An exposed methionine, flanked by an isoleucine and a histidine, forms a greasy patch in an otherwise arginine-rich site on RecF, a bacterial DNA replication and repair protein.

The target sequence is: MKFKAIGVSNYRNIKLARLNLDADRVFLLGRNGQGKTNLLEAIGYVTSLRAFRARENEILLGPESGQAEIVYEIEHEEFEDSEARVLIKRKGKEVSLDGEAVRRASDFVGRFPAVTLSSEDLNIVRGSPGGRRRFIDTFLCGIDREYYVALQRYQKCVQERNALLKRGSSMELMRPFEAELIGPALAVIRKRDSVISELGSMASRFYETLSGSAEAIGVDYKPNAYPDDEDAYRAMLDRNRKRDEIMHSTSKGPHRDDFELTLNGRSATDFASDGQQRSIALSLAFATIAYWRERFGVCPALLIDDVLGELDPVRRERFWNALDESIQLIATGTELPDAASGKEWLVYRVEDGVFVKE

The starting design, a 75-residue minibinder that meets RecF with two helices, is: NENEERMEELKERFEELLERFIETAGLIIKFLKKVANGGGGDDEENKEILKDLMEEAKELAQDMIEVIEQYLKAF

Backbone model:
């Protein structure tokens, strides 16, 4: 798929912007703090109706009103030319597709895939389990609508259960949330277990090009708990109830999972250099694009937030060599990538939320 | 401006994580005092609870470090 144009209104520091994106390579050029990442975030919002830096809608809204609007013009392999419109409110969002309202967000998620790579993603190996969960969940939510619904349901039920645990509430008040979370929890665990090792295998295909060395990447699922069925899950919650009361939180479940990244079967955290860790992160991003292409026949756009400047010149050149010609790339930075050579860039200079074509 | 908004978001995130870390540390202290005063039952259960509390505190600390690193990059 390819972004053709975007219109943004009252989104973060962007009062109003309209950009032509109809090129294989688009660059948002400007000093830090000018709005380039805010626009990239808005572009990527279409995939899962989430901002890659935000936890709540409120921080996405500019000062002009209680809502932000994003309009996309997209060319898609199956759906052809499409217009998507998203209205972001303090609570909730409204989506329309070609002028028709979309009734359930889950019917839209994953329709227009974009893979975002930020400087935070370069730290996936060394960072927290939460960062690894976020990477995996972003990928799975994009490719699996039922995973998206299950994950949202699970997270909500755990939040409610945790609030009741913190208040010292009775078991009777917690039982509805416990009953409701079990199905979604098993769905999340099973999907993580079924897909994650494949992602490592696909990432390994890009690692030699990106690192200069032929090594195998592994992604090992480390589930916090692995109950066989709903009855086993319920028994686990009952067994851990006193523990959870002491902890004021839910001690067992997929919200506490981790994923171990390996290089040739060895822990990447312990044995991979900083350069190798960055190559693993890049390889995983390309692997998610390859997964989309091979399983769905759709090529995601690649959105890169200020990552190119963090790569040494050799690794940056290898990045260009690994980038398939068919992938639309939209990148941000403070300097143009001259090593990209052979491709013309559509460049926008960014100042204070204003975007001007160069 | 975008940098100023980003730094404020990161400060708010850090404060949220710190509050949760302090709560978890308080629970660890309370639990250790309970065990020391002979309130401990099953030693294996007590080890598991302490392990889970320590893992939560560790993850919160890692998240706080990541927020600080992002804040420093925004300079």

All structures and binding effects described here come from computational prediction, not laboratory measurement. Every swap is made in the binder, and each variant is compared with the current lead, the best design so far.

## Position 62

What is the expected effect of methionine in place of Gln62? It is expected to enhance binding, and the variant becomes the current lead. Both side chains rest against target Ser128 from helix 2, so a less polar surface may suit this spot. Binder Glu2 loses a hydrogen bond to the backbone of target Lys36.

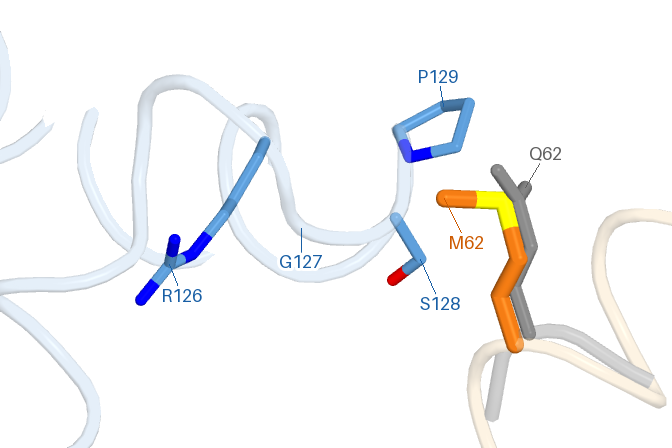
Methionine (orange) in place of Gln62 (gray), with target residues Arg126 to Pro129 in blue. Throughout, dashed lines are the polar contacts of just the one model drawn; a bond that most other predictions lack is treated as absent in the text.

## Position 66

With aspartate in place of Glu66, does the binder hold on any differently? Not really, by prediction, so the lead stays. On helix 2, glutamate hydrogen-bonds to both the backbone and side chain of target Ser128. The shorter aspartate keeps the backbone bond, which may suffice. Binder Lys73 also loses its bond to target Ser119.

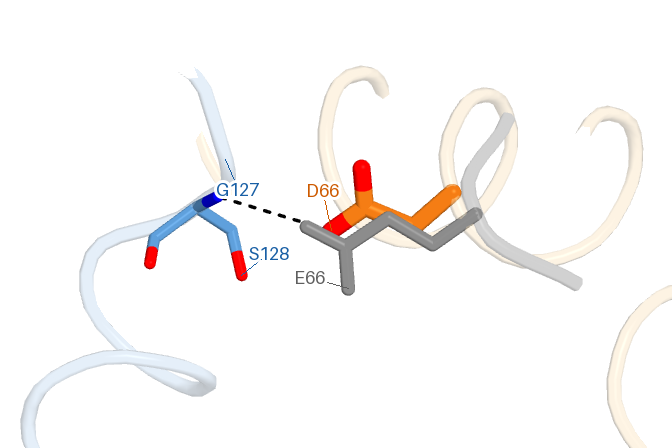
Aspartate in place of Glu66, beside target Gly127 and Ser128.

## Positions 13 and 27

How does a variant with leucine in place of Arg13 and methionine in place of Leu27 compare? It is predicted to bind far more weakly and is dropped. In the lead's helix 1, Arg13 lies against target Arg55 despite their like charges, and Leu27 against target Met247 and His248. The variant cannot be placed reliably, so its contacts offer no explanation.

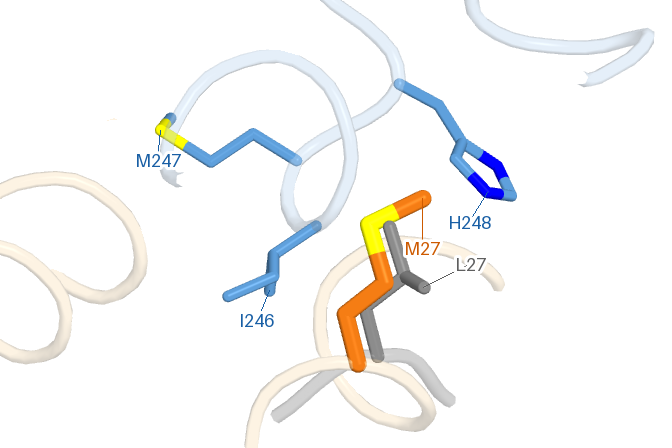
Methionine in place of Leu27, near target Ile246, Met247 and His248.

## Positions 59, 66 and 73

Would you expect help from asparagine in place of Glu59, aspartate in place of Glu66 and proline in place of Lys73? No, they are predicted to hinder engagement, and the lead stands. Asn59 gives up a salt bridge to target Arg133 and a bond to the Gly130 backbone, and only grazes Pro129. Pro73 loses target Ser119 and Glu310 and may distort helix 2, while Asp66 keeps its bonds to target Ser128. No single swap can be blamed.

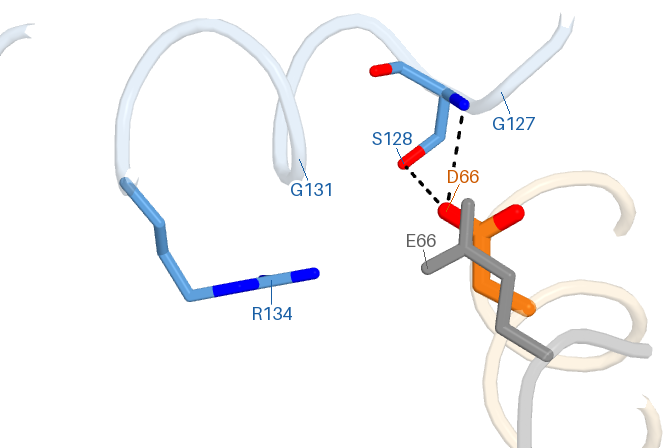
Aspartate in place of Glu66, with target Ser128 and Arg134.

## Position 53

What should methionine in place of Leu53 do to binding? The prediction is an improvement, giving a new lead. From helix 2, leucine touches target Met247, whereas methionine also reaches Ile246, probably covering more of the greasy patch. Binder Asp52 gains a salt bridge to target Lys252, while binder Lys73 loses its bond to target Ser119.

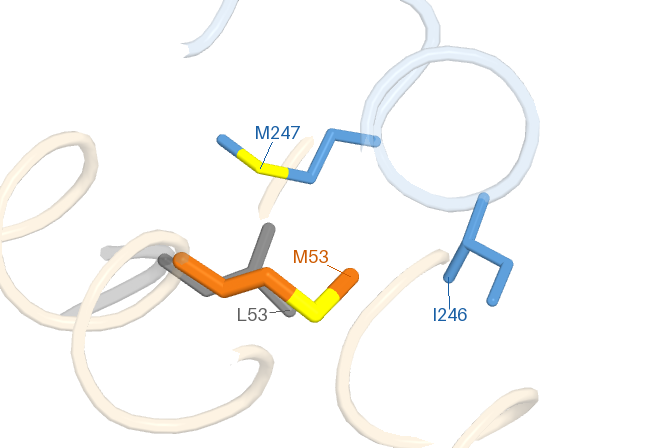
Methionine in place of Leu53, beside target Ile246 and Met247.

## Position 27

Does methionine in place of Leu27, on its own, alter the binder's hold? Yes, the modelled hold loosens, so leucine stays. Both residues lie against target Met247 and His248, leaving the loss unexplained by contacts. Branched leucine may simply fit more snugly.

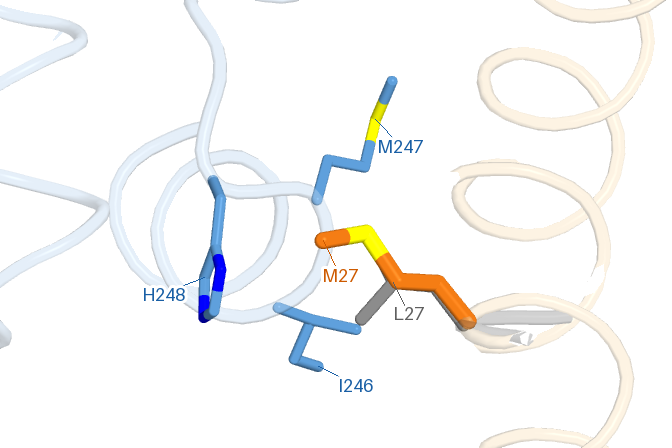
Methionine in place of Leu27, with target Met247 and His248.

## Positions 9, 59 and 66

How does binding compare with leucine in place of Glu9, tryptophan in place of Glu59 and histidine in place of Glu66? It is computed to be far weaker, and none is kept. The lead's Glu9, on helix 1, pairs with target Arg12, its Glu59 with target Arg133, and its Glu66 with target Ser128. Removing these acids plausibly spoils the match to a basic surface, but no trustworthy arrangement emerges to confirm it.

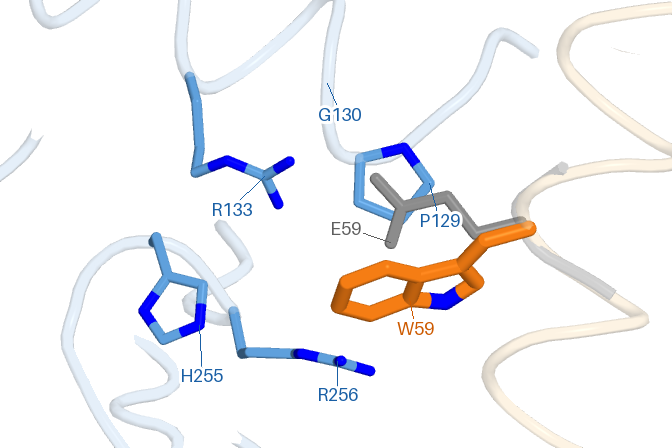
Tryptophan in place of Glu59, near target Pro129, Arg133 and Arg256.

## Positions 63 and 73

Should glutamate in place of Asp63 and arginine in place of Lys73 help? Yes, the pair is predicted to help, and both carry forward. On helix 2, Arg73 keeps lysine's salt bridge to target Glu310, adds another to Glu120 and leans on Ser119. Glu63 trades a hydrogen bond to target Ser128 for glancing contacts. Arginine's broad charged tip may suit this acidic corner, though neither swap is tested alone.

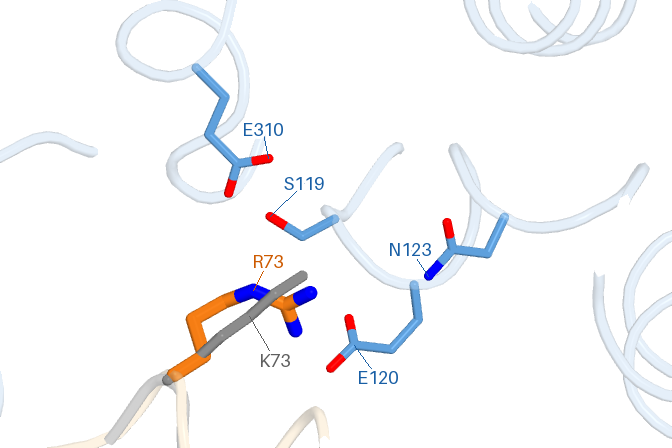
Arginine in place of Lys73, with target Ser119, Glu120 and Glu310.

## Position 20

What effect is expected from glutamate in place of Arg20? Essentially none is predicted, and the lead is unchanged. Neither residue makes lasting contact with RecF from this helix 1 position, which may be why reversing the charge matters little.

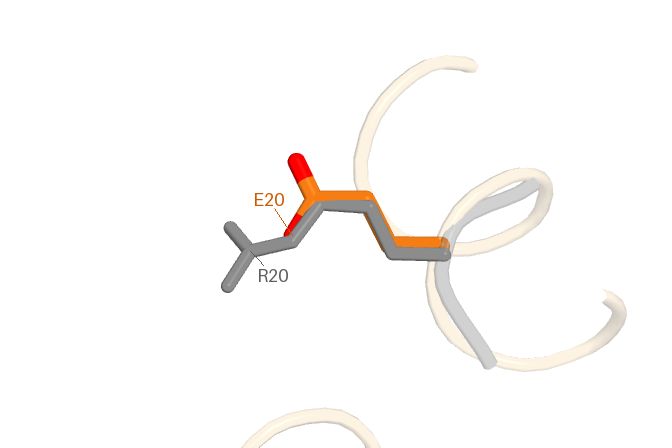
Glutamate in place of Arg20, with no target residue close enough to draw.

## Position 59

If we put aspartate in place of Glu59, does the hold change? Yes, the binder is predicted to lose grip, so glutamate stays. Aspartate still touches target Pro129 but loses the Arg133 salt bridge and the Gly130 backbone bond. Since the charge is unchanged, reach appears to matter.

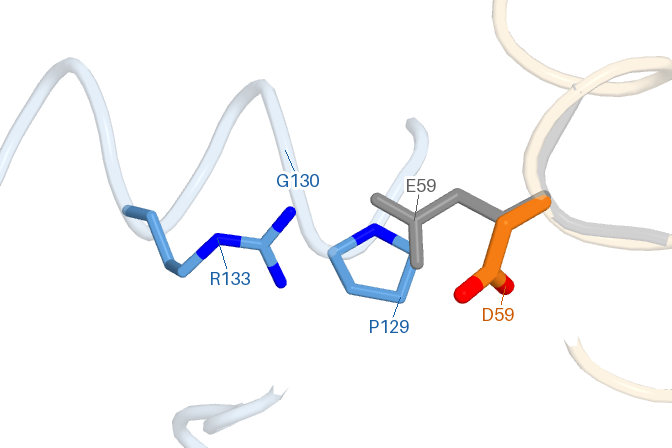
Aspartate in place of Glu59, beside target Pro129, Gly130 and Arg133.

## Positions 13, 59 and 70

How does the binder fare with glutamate in place of Arg13, aspartate in place of Glu59 and glutamate in place of Gln70? Its predicted binding is weaker, and the lead remains. Glu13 removes a like-charge pairing with target Arg55 but hardly reaches it, and Glu70 creates one with target Glu120. Asp59 again misses target Arg133 and Gly130, which could be enough to explain the loss.

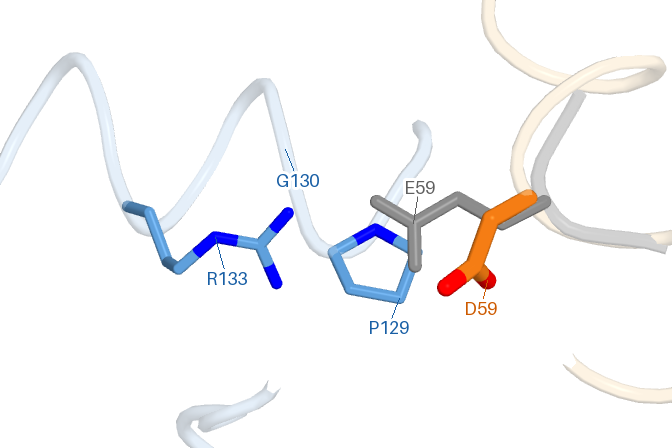
Aspartate in place of Glu59, with target Pro129, Gly130 and Arg133.

## Position 16

Would glutamine in place of Glu16 aid engagement? No, modelled engagement seems unaffected, and the swap is left behind. On helix 1, glutamine hydrogen-bonds to target Arg55, which glutamate only brushes. The new bond may merely offset lost charge attraction.

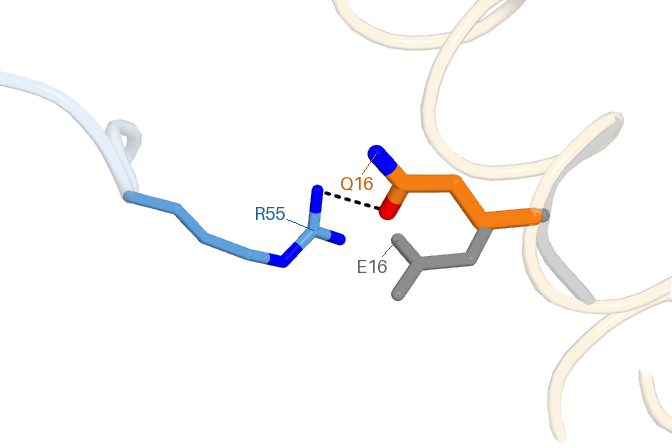
Glutamine in place of Glu16, beside target Arg55.

## Positions 48, 56 and 74

What is expected of serine in place of Glu48, tyrosine in place of Glu56 and leucine in place of Ala74? Together these helix 2 swaps are expected to enhance binding, and they join the lead. Ser48 hydrogen-bonds to target Arg243, which glutamate only skims. Tyr56 lies against target Arg256, replacing a salt bridge to it and a bond to Ser249. Neither residue at binder position 74 steadily touches RecF. Aromatic rings often pair well with arginine, but the credit cannot be divided.

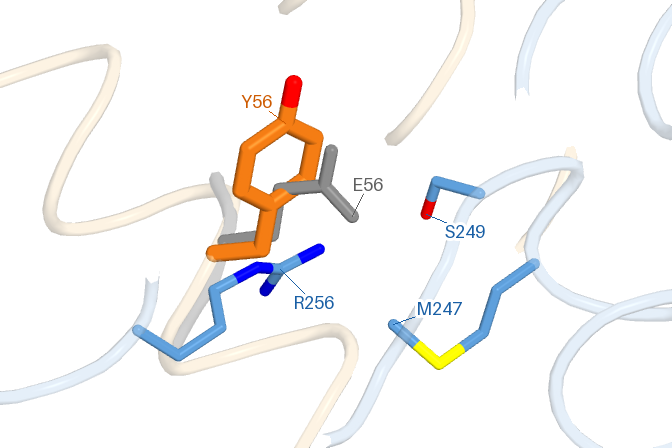
Tyrosine in place of Glu56, near target Met247, Ser249 and Arg256.

## Position 62 again

Does valine in place of Met62 change the grip? Yes, the computed grip weakens, so methionine stays. In the current lead it spans target Ser128 and Pro129, while valine reaches only Ser128. Valine's shortness and lower helix propensity may both contribute.

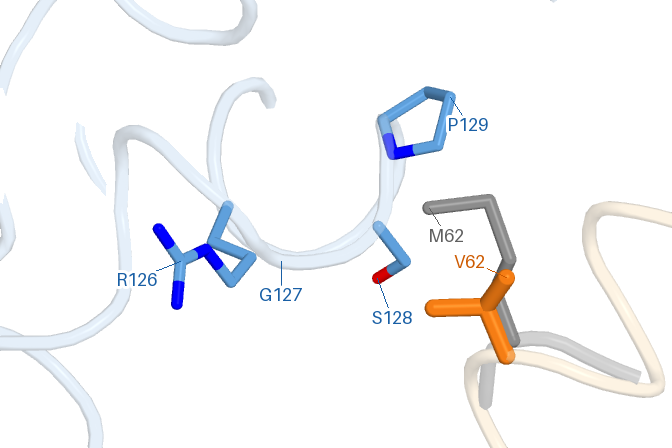
Valine in place of Met62, beside target Ser128 and Pro129.

## Positions 11 and 20

How does a variant with valine in place of Lys11 and glutamate in place of Arg20 bind? It is predicted to bind much as the lead does and is not adopted. On helix 1, position 11 has no lasting target contact either way. Glu20 exchanges arginine's closeness to target Arg55 for a salt bridge with target Lys166. Binder Arg6, however, loses its bridge to target Glu120, perhaps cancelling the gain.

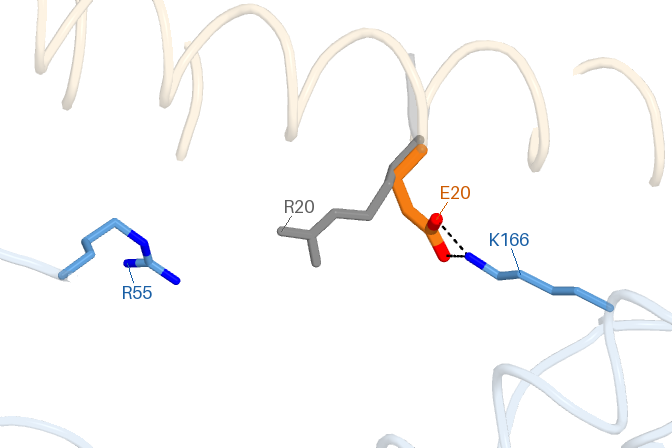
Glutamate in place of Arg20, with target Arg55 and Lys166.

## What RecF asks of a binder

The best design overall carries Ser48, Met53, Tyr56, Met62, Glu63, Arg73 and Leu74. It is predicted to bind far better than the starting design, with a confidently modelled interface.

Its sequence is: NENEERMEELKERFEELLERFIETAGLIIKFLKKVANGGGGDDEENKSILKDMMEYAKELAMEMIEVIEQYLRLF

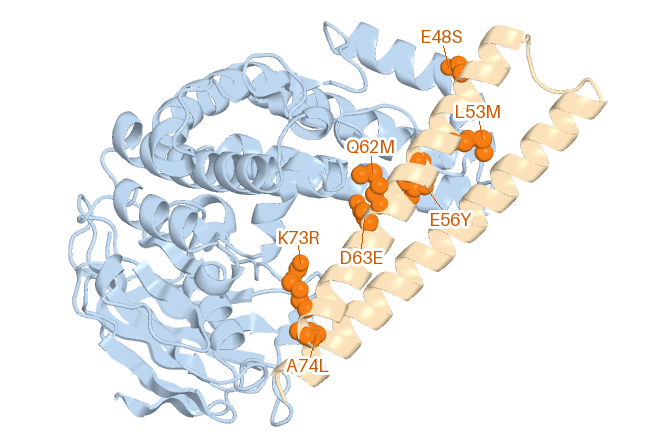
The final complex, with the target pale blue, the binder pale orange and side chains changed from the start as orange spheres.

The predictions favor nonpolar cover for target Ile246, Met247 and His248: leucine at binder position 27 and methionine at 53, alongside the unvaried Phe31 and Ile49. Around target Ser128 to Arg133, they favor a long nonpolar methionine at binder position 62 and glutamate's full reach at 59, while either acid serves at 66.

Binder Ser48, Tyr56 and Arg73 are favored only as members of groups, and Arg73 keeps just its contact with target Ser119 in the final model. That model also sets binder Glu2 against the target backbone from Gly33 to Asn38, and pairs binder Glu9, Glu23 and Asp52 with target Arg12, Lys166 and Arg243, respectively, though none is tested alone.

The predictions argue against shorter side chains at binder positions 59 and 62 and against methionine at 27. They also disfavor the combinations that remove Glu9 or Arg13 or put proline at 73. New polar contacts at binder positions 16 and 20 bring no predicted gain.